# A nanobody against an aminotransferase, step by step

An aspartate sits on the target's final helix, its charged side chain within reach of more than one nanobody loop. The target is a class III-fold, pyridoxal phosphate-dependent aminotransferase from an Actinomycetes bacterium, possibly just one domain of it. Every structure and outcome here is a computational prediction, and none comes from an experiment.

Target sequence: MANLKLMDANDTVGNAAHLGDVLGQRLAPLESHQGVVEVRRLGTMTGIEVSPVDGLERTGFEICQIMKNNGVLTRPLGDVVVLMPPLAMNDTDLNTVVDVCISAIDQVTG

Starting nanobody: QVQLVESGGSLVQPGGSLRLSCAASGRTSSISAIGWFRQAPGKEREFVAAIWWVVGNTNYADSAKGRFTLSRDNTKNTVYLQMNSLKPDDTAVYYCAARRIGIRGSGLEVYQYWGQGTQVTVSS

Folding the sequences together gives this model.
């Protein structure tokens, strides 16, 4: 199989571009989300800046704790939730990551 | 649109148990949380419990803590309210309600979709 190494590299690059497209589509509703200030994305790297919550000092941290409890490990940067899905992630797992992320944001900023 | 149908309301004796169901249909992917509310005759509708649709976290009114348990069936669009140690004061029409993703606020106004209600009567 002369192209096995090339096929693996092409699958990873193609999947990364696909994941970026899926993220863009799945995160679009956050643009009108009352608890979200801004979504910034470069490929699969995504930063979601959330609005301050009265009585909550570390809003991004609280969101990430809920996500962790639901099997999605990520890190906050102040009020920014950072998503960096692996480049080889399948669509089902990506959709789970996004669903958990949106739900955690909803709970904390709601 | 989201449609909600409650079931399971009944007459029970004090100390008894009931399980209420709330079946959701329609655009269920837009649901942020399902809440249970109740309204006794001559009283305002009050919060009982809520469950966040995807992450499954729950919160309870003080009157429900330790006696009521919310759960969601992962294979169905249905939420269950298990009510134990029922008291006459729990007598009310119980409503399920849904709030949409992206809405901020508190109180009844953040719940956009409501079921028709199911009667729970706790009487000796």

Numbering runs sequentially along each chain, with no antibody scheme. The aspartate is target Asp106. The binder's loops are CDR1, CDR2 and CDR3, and each step mutates the best design so far.

## The CDR1 loop

Step 1. Binder Ala33 has no steady contact with the target. How does mutating alanine 33 to glutamate change binding?

Result: It boosts predicted binding, and the mutation is carried forward. Glu33 makes no steady contact either, so the contacts do not explain the gain.

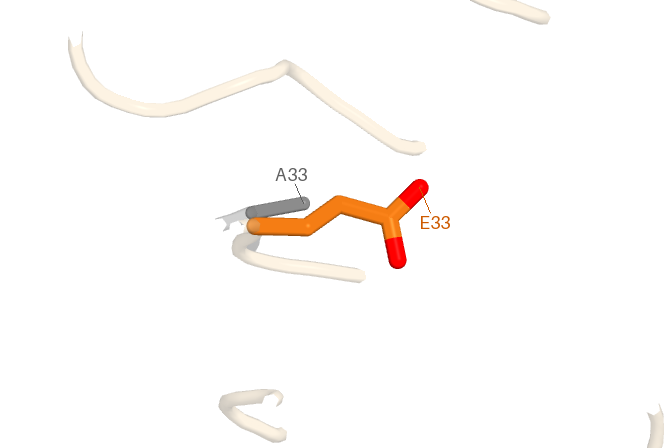
Alanine 33 to glutamate, with the old side chain gray and the new one orange; target residues, blue in these close-ups, are too distant to appear. These views use one predicted model apiece and draw its polar contacts as dashes; the text goes by what most predictions agree on, which may be fewer bonds.

## CDR3 and its surroundings

Step 2. Binder Gly105 now only grazes target Gly110. Is glycine 105 to phenylalanine favourable?

Result: No, it is predicted to be very unfavourable. No reliable bound arrangement emerges. The loop may need glycine's small size or flexibility here.

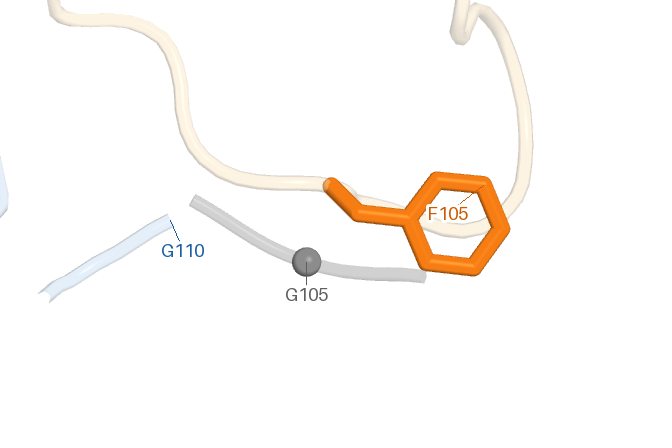
Glycine 105 to phenylalanine, beside target Gly110.

Step 3. Binder Ile101 rests against target Ile102, while the backbone of binder Gly102 hydrogen-bonds to target Asp106 and the backbone of target Gln34. Does binding rise with isoleucine 101 to valine plus glycine 102 to arginine?

Result: No, predicted binding falls steeply, and the binder's placement becomes uncertain. Arginine may crowd those backbone bonds, though valine could contribute too.

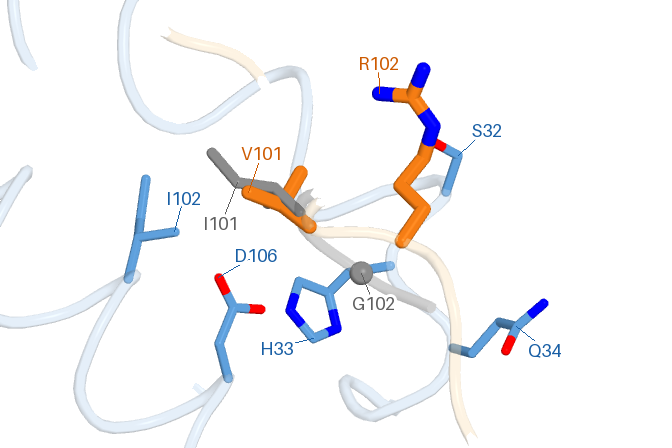
Isoleucine 101 to valine and glycine 102 to arginine, overlaid on the earlier pose near target Gln34, Ile102 and Asp106.

Step 4. With those same contacts in play, what happens after isoleucine 101 to arginine plus glycine 102 to alanine?

Result: Predicted binding decreases sharply, with no convincing complex. Arginine might pair with an acid on the target's helix, but this combination shows no benefit.

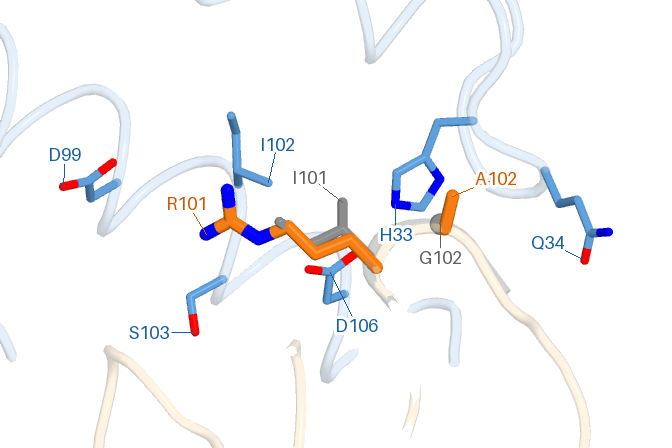
Isoleucine 101 to arginine and glycine 102 to alanine, near target Gln34, Asp99, Ile102 and Asp106.

Step 5. Binder Gly102 bridges target Gln34 and Asp106. Does glycine 102 to alanine alone weaken or strengthen the grip?

Result: It greatly weakens the modelled grip, leaving no dependable pose. A single methyl group is enough. Hydrogen bonding through the backbone demands a close approach, which probably leaves no room for a side chain or requires a bend that favours glycine.

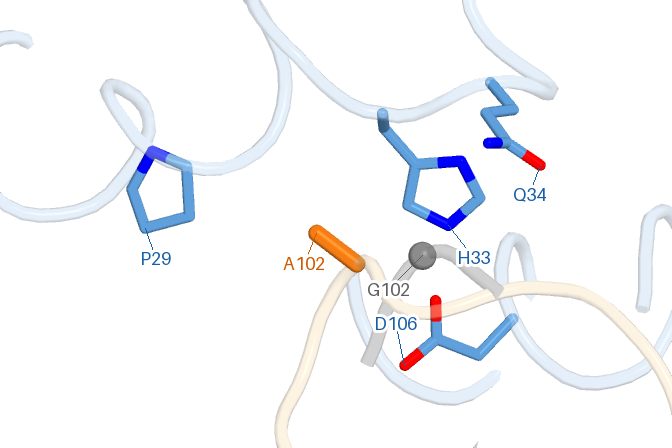
Glycine 102 to alanine, near target His33, Gln34 and Asp106.

Step 6. Binder Ser32, in CDR1, leans on target Asp106 and hydrogen-bonds to it, while binder Gly105 brushes target Gly110. What should we expect from serine 32 to asparagine plus glycine 105 to lysine?

Result: Binding is expected to diminish greatly, and the docking is unresolved. Losing Gly105 could suffice, as in step 2, so asparagine's own effect is unknown.

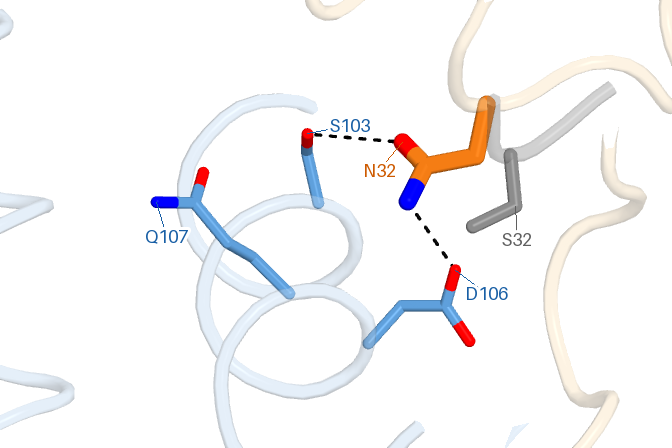
Serine 32 to asparagine, near target Ser103, Asp106 and Gln107.

Step 7. Binder Gly102 bonds to target Gln34 and Asp106, and binder Gly105 skims target Gly110. How do glycine 102 to alanine and glycine 105 to tyrosine change binding?

Result: They badly erode predicted binding, and no trustworthy pose remains. The alanine is damaging by itself, and tyrosine does not rescue it.

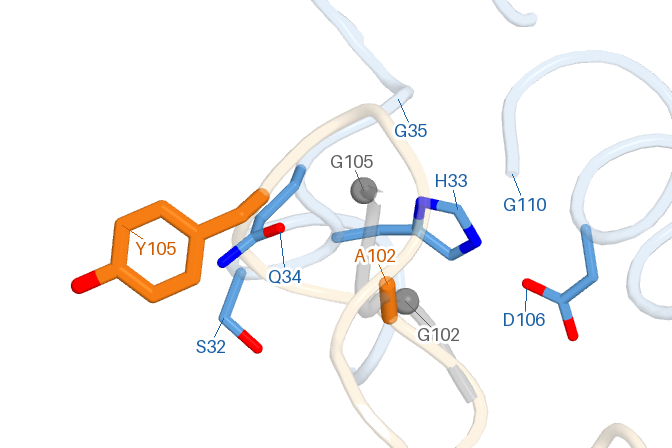
Glycine 102 to alanine and glycine 105 to tyrosine, overlaid on the earlier pose near target Gln34, Asp106 and Gly110.

Step 8. Binder Ile101 lies against target Ile102, and binder Ile103 only just reaches target Gln34 and Gly110. Is isoleucine 101 to serine plus isoleucine 103 to glutamate favourable?

Result: Yes, it is predicted to be favourable, and both mutations join Glu33 in the best design so far. Ser101 hydrogen-bonds to target Asp106, while binder Ser32 loses its bond to that residue. The binder's Gly102 backbone gains a bond to target His33, and Glu103 stays at the fringe.

A small hydroxyl suits a carboxylate, and glutamate may suit a position with little to bury. Neither mutation is tested alone, so the credit belongs to the pair.

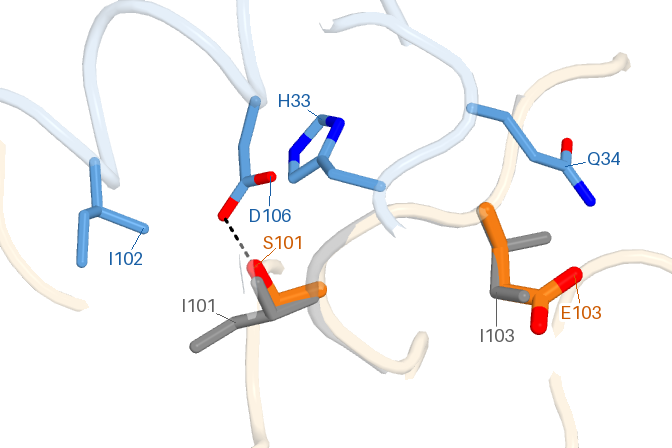
Isoleucine 101 to serine and isoleucine 103 to glutamate, near target His33, Gln34, Ile102 and Asp106.

## CDR2 on the helices, CDR3 alongside

Step 9. Binder Val55 nestles against target Ile66, Asn70 and Ser103, and its backbone bonds to that serine. Binder Arg104 packs against and hydrogen-bonds with target Gln34 and Thr109. Does binding rise with valine 55 to isoleucine plus arginine 104 to alanine?

Result: No, predicted binding falls a long way, with no clear placement. Removing arginine's long side chain is a plausible cause, though isoleucine may also overfill its niche.

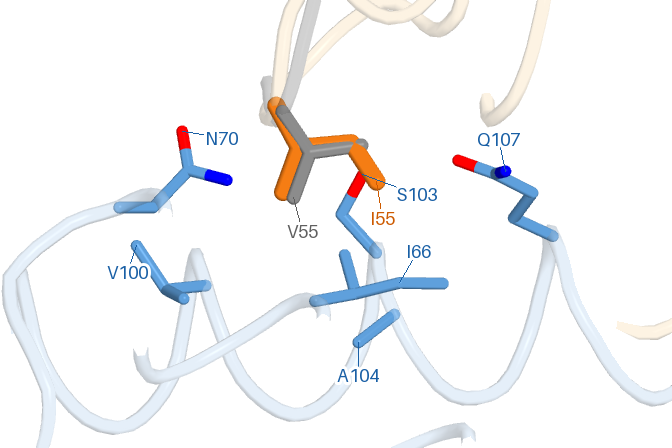
Valine 55 to isoleucine, overlaid on the earlier pose near target Ile66, Asn70 and Ser103.

Step 10. Binder Val55 sits against target Ile66, Asn70 and Ser103, and binder Ser101 bonds to target Asp106. What happens with valine 55 to alanine plus serine 101 to aspartate?

Result: Computed binding decreases heavily, and the complex is poorly defined. Alanine offers less surface for packing, and aspartate would face another negative charge. Either could be responsible.

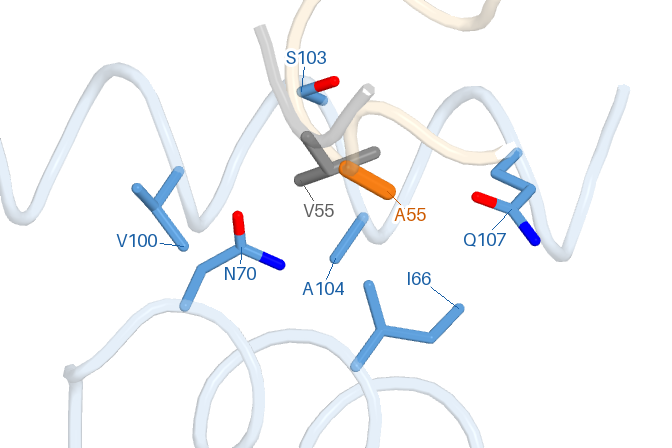
Valine 55 to alanine, overlaid on the earlier pose near target Ile66, Asn70 and Ser103.

Step 11. Binder Asn57 touches and hydrogen-bonds to target Gln107, while binder Gly102 links target His33, Gln34 and Asp106. Do asparagine 57 to serine and glycine 102 to threonine weaken or strengthen the grip?

Result: They severely weaken the predicted grip, giving no credible pose. Threonine is bulkier than the alanine of step 5, so position 102 could explain the whole loss.

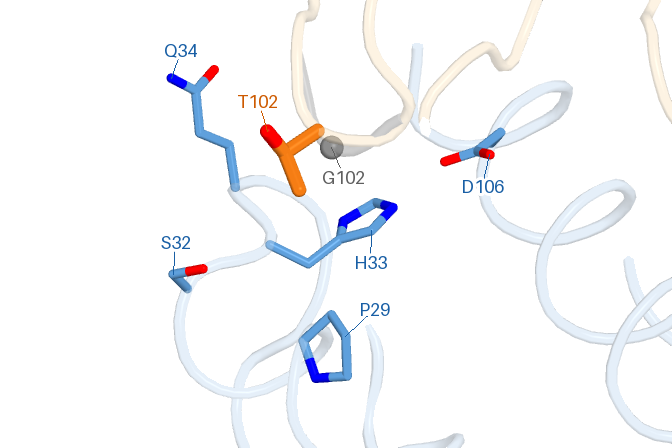
Glycine 102 to threonine, overlaid on the earlier pose near target His33, Gln34 and Asp106.

Step 12. Binder Gly102 reaches target His33, Gln34 and Asp106 through its backbone. What is the expected effect of glycine 102 to histidine?

Result: It is expected to diminish binding drastically, and the binder finds no settled position. Histidine can form hydrogen bonds, but apparently cannot replace a closely fitted backbone.

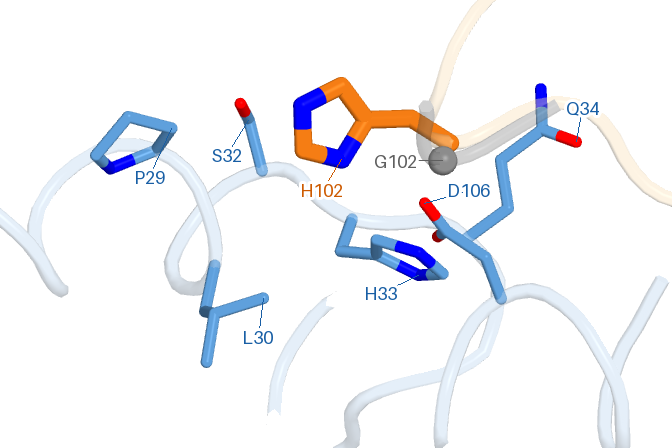
Glycine 102 to histidine, near target Pro29, His33, Gln34 and Asp106.

Step 13. Binder Val54 lies on target Asp99, Val100 and Ser103, and binder Ser101 bonds to target Asp106. How do valine 54 to leucine and serine 101 to valine change binding?

Result: They deeply erode predicted binding, leaving the pose in doubt. Valine lacks serine's hydroxyl, but the earlier Ile101 does too and still docks. Leucine's extra reach may therefore matter, although the two effects cannot be separated.

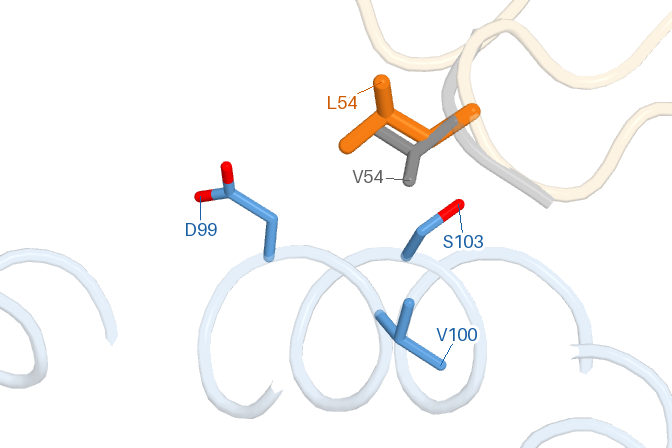
Valine 54 to leucine, near target Asp99, Val100 and Ser103.

## CDR3 at the target's C terminus

Step 14. Binder Arg104 packs against target Gln34 and Thr109, bonding to the glutamine through its own backbone and to the threonine's backbone. Is arginine 104 to tyrosine favourable?

Result: No, it is modelled as highly unfavourable, without a reliable complex. A rigid ring probably cannot copy arginine's flexible reach and hydrogen-bond donors.

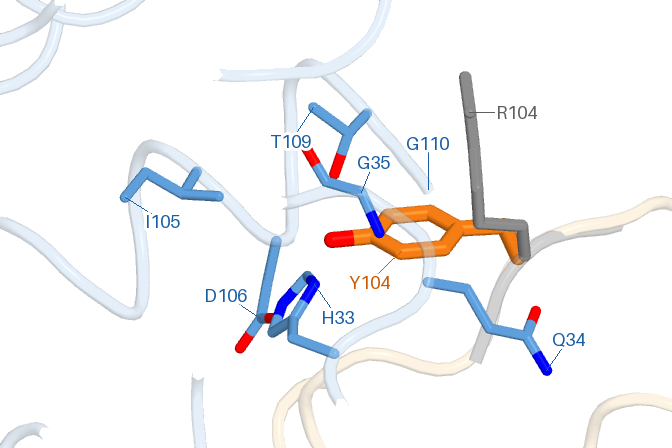
Arginine 104 to tyrosine, overlaid on the earlier pose near target Gln34, Thr109 and Gly110.

Step 15. Binder Arg104 spans target Gln34 and Thr109. Does binding rise with arginine 104 to glutamate?

Result: No, predicted binding falls dramatically, and the placement is again uncertain. Backbone carbonyls at the end of a helix tend to welcome positive hydrogen-bond donors, so a shorter, negative side chain is likely a poor match.

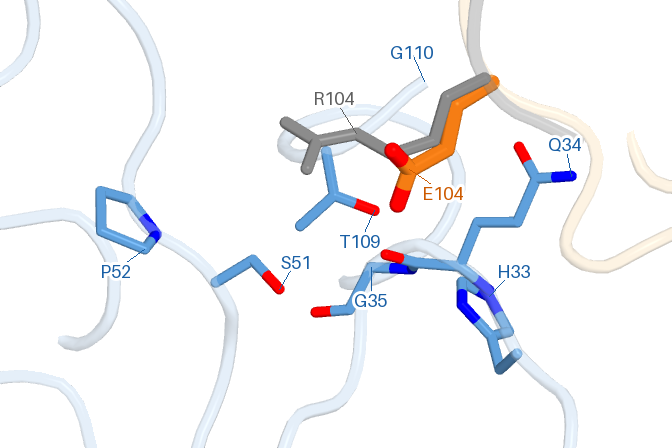
Arginine 104 to glutamate, overlaid on the earlier pose near target Gln34, Pro52 and Thr109.

Step 16. Binder Gly105 has only a glancing contact with target Gly110. What happens with glycine 105 to aspartate?

Result: Predicted binding decreases greatly. A pose survives, with Asp105 just brushing target Gln34, but these light contacts do not explain the loss. Since phenylalanine also fares badly, the loop's shape may depend on glycine.

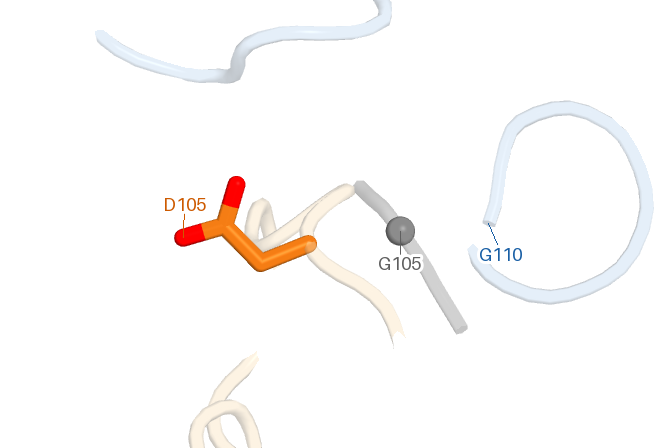
Glycine 105 to aspartate, beside target Gly110.

Step 17. Binder Ser101 bonds to target Asp106, and binder Arg104 holds target Gln34 and Thr109. Do serine 101 to glycine and arginine 104 to tyrosine weaken or strengthen the grip?

Result: They greatly weaken the computed grip, and no convincing pose appears. Tyrosine alone is already costly, and added flexibility at 101 does not compensate.

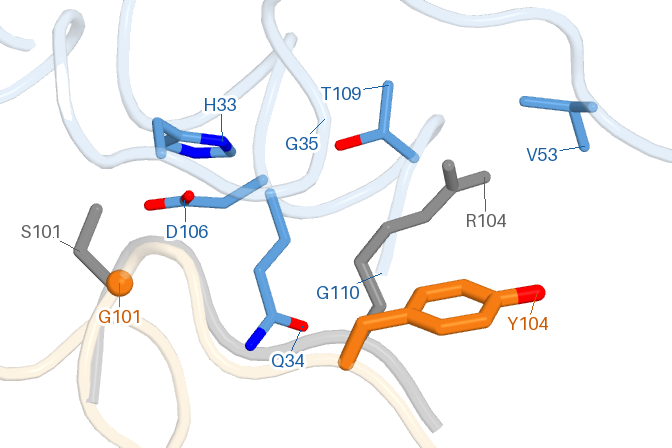
Serine 101 to glycine and arginine 104 to tyrosine, overlaid on the earlier pose near target Gln34, Asp106 and Thr109.

## What this target wants

The best design overall comes from step 8 and carries Glu33, Ser101 and Glu103. It is predicted to bind far better than the starting nanobody, with moderate confidence in the modelled interface.

Final nanobody: QVQLVESGGSLVQPGGSLRLSCAASGRTSSISEIGWFRQAPGKEREFVAAIWWVVGNTNYADSAKGRFTLSRDNTKNTVYLQMNSLKPDDTAVYYCAARRSGERGSGLEVYQYWGQGTQVTVSS

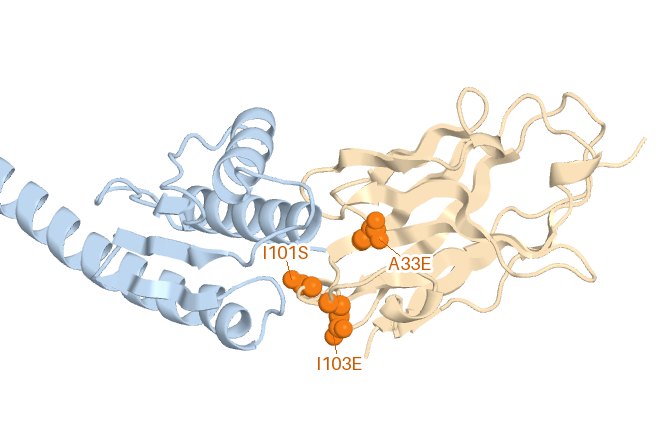
The final complex, with the target pale blue, the binder pale orange and the mutated side chains as orange spheres.

The predictions favour a CDR3 whose backbone fits closely against target His33, Gln34 and Asp106. That means glycine at binder position 102, a long, positive arginine at 104 reaching target Thr109, and glycine at 105 despite its slight contact. They also favour a small hydrogen-bond donor at 101 together with glutamate at 103, and glutamate at 33 for reasons that remain unclear.

On the helices, the favoured design keeps compact, nonpolar valines at binder positions 54 and 55, Trp52 against target Asp106 and Gln107, and the amide of Asn57 bonded to target Gln107. The evidence here is thinner, since Trp52 is never mutated and the others change only in pairs.

Above all, the predictions argue against adding a side chain at binder position 102 or 105, or trading Arg104 for an aromatic or acidic residue.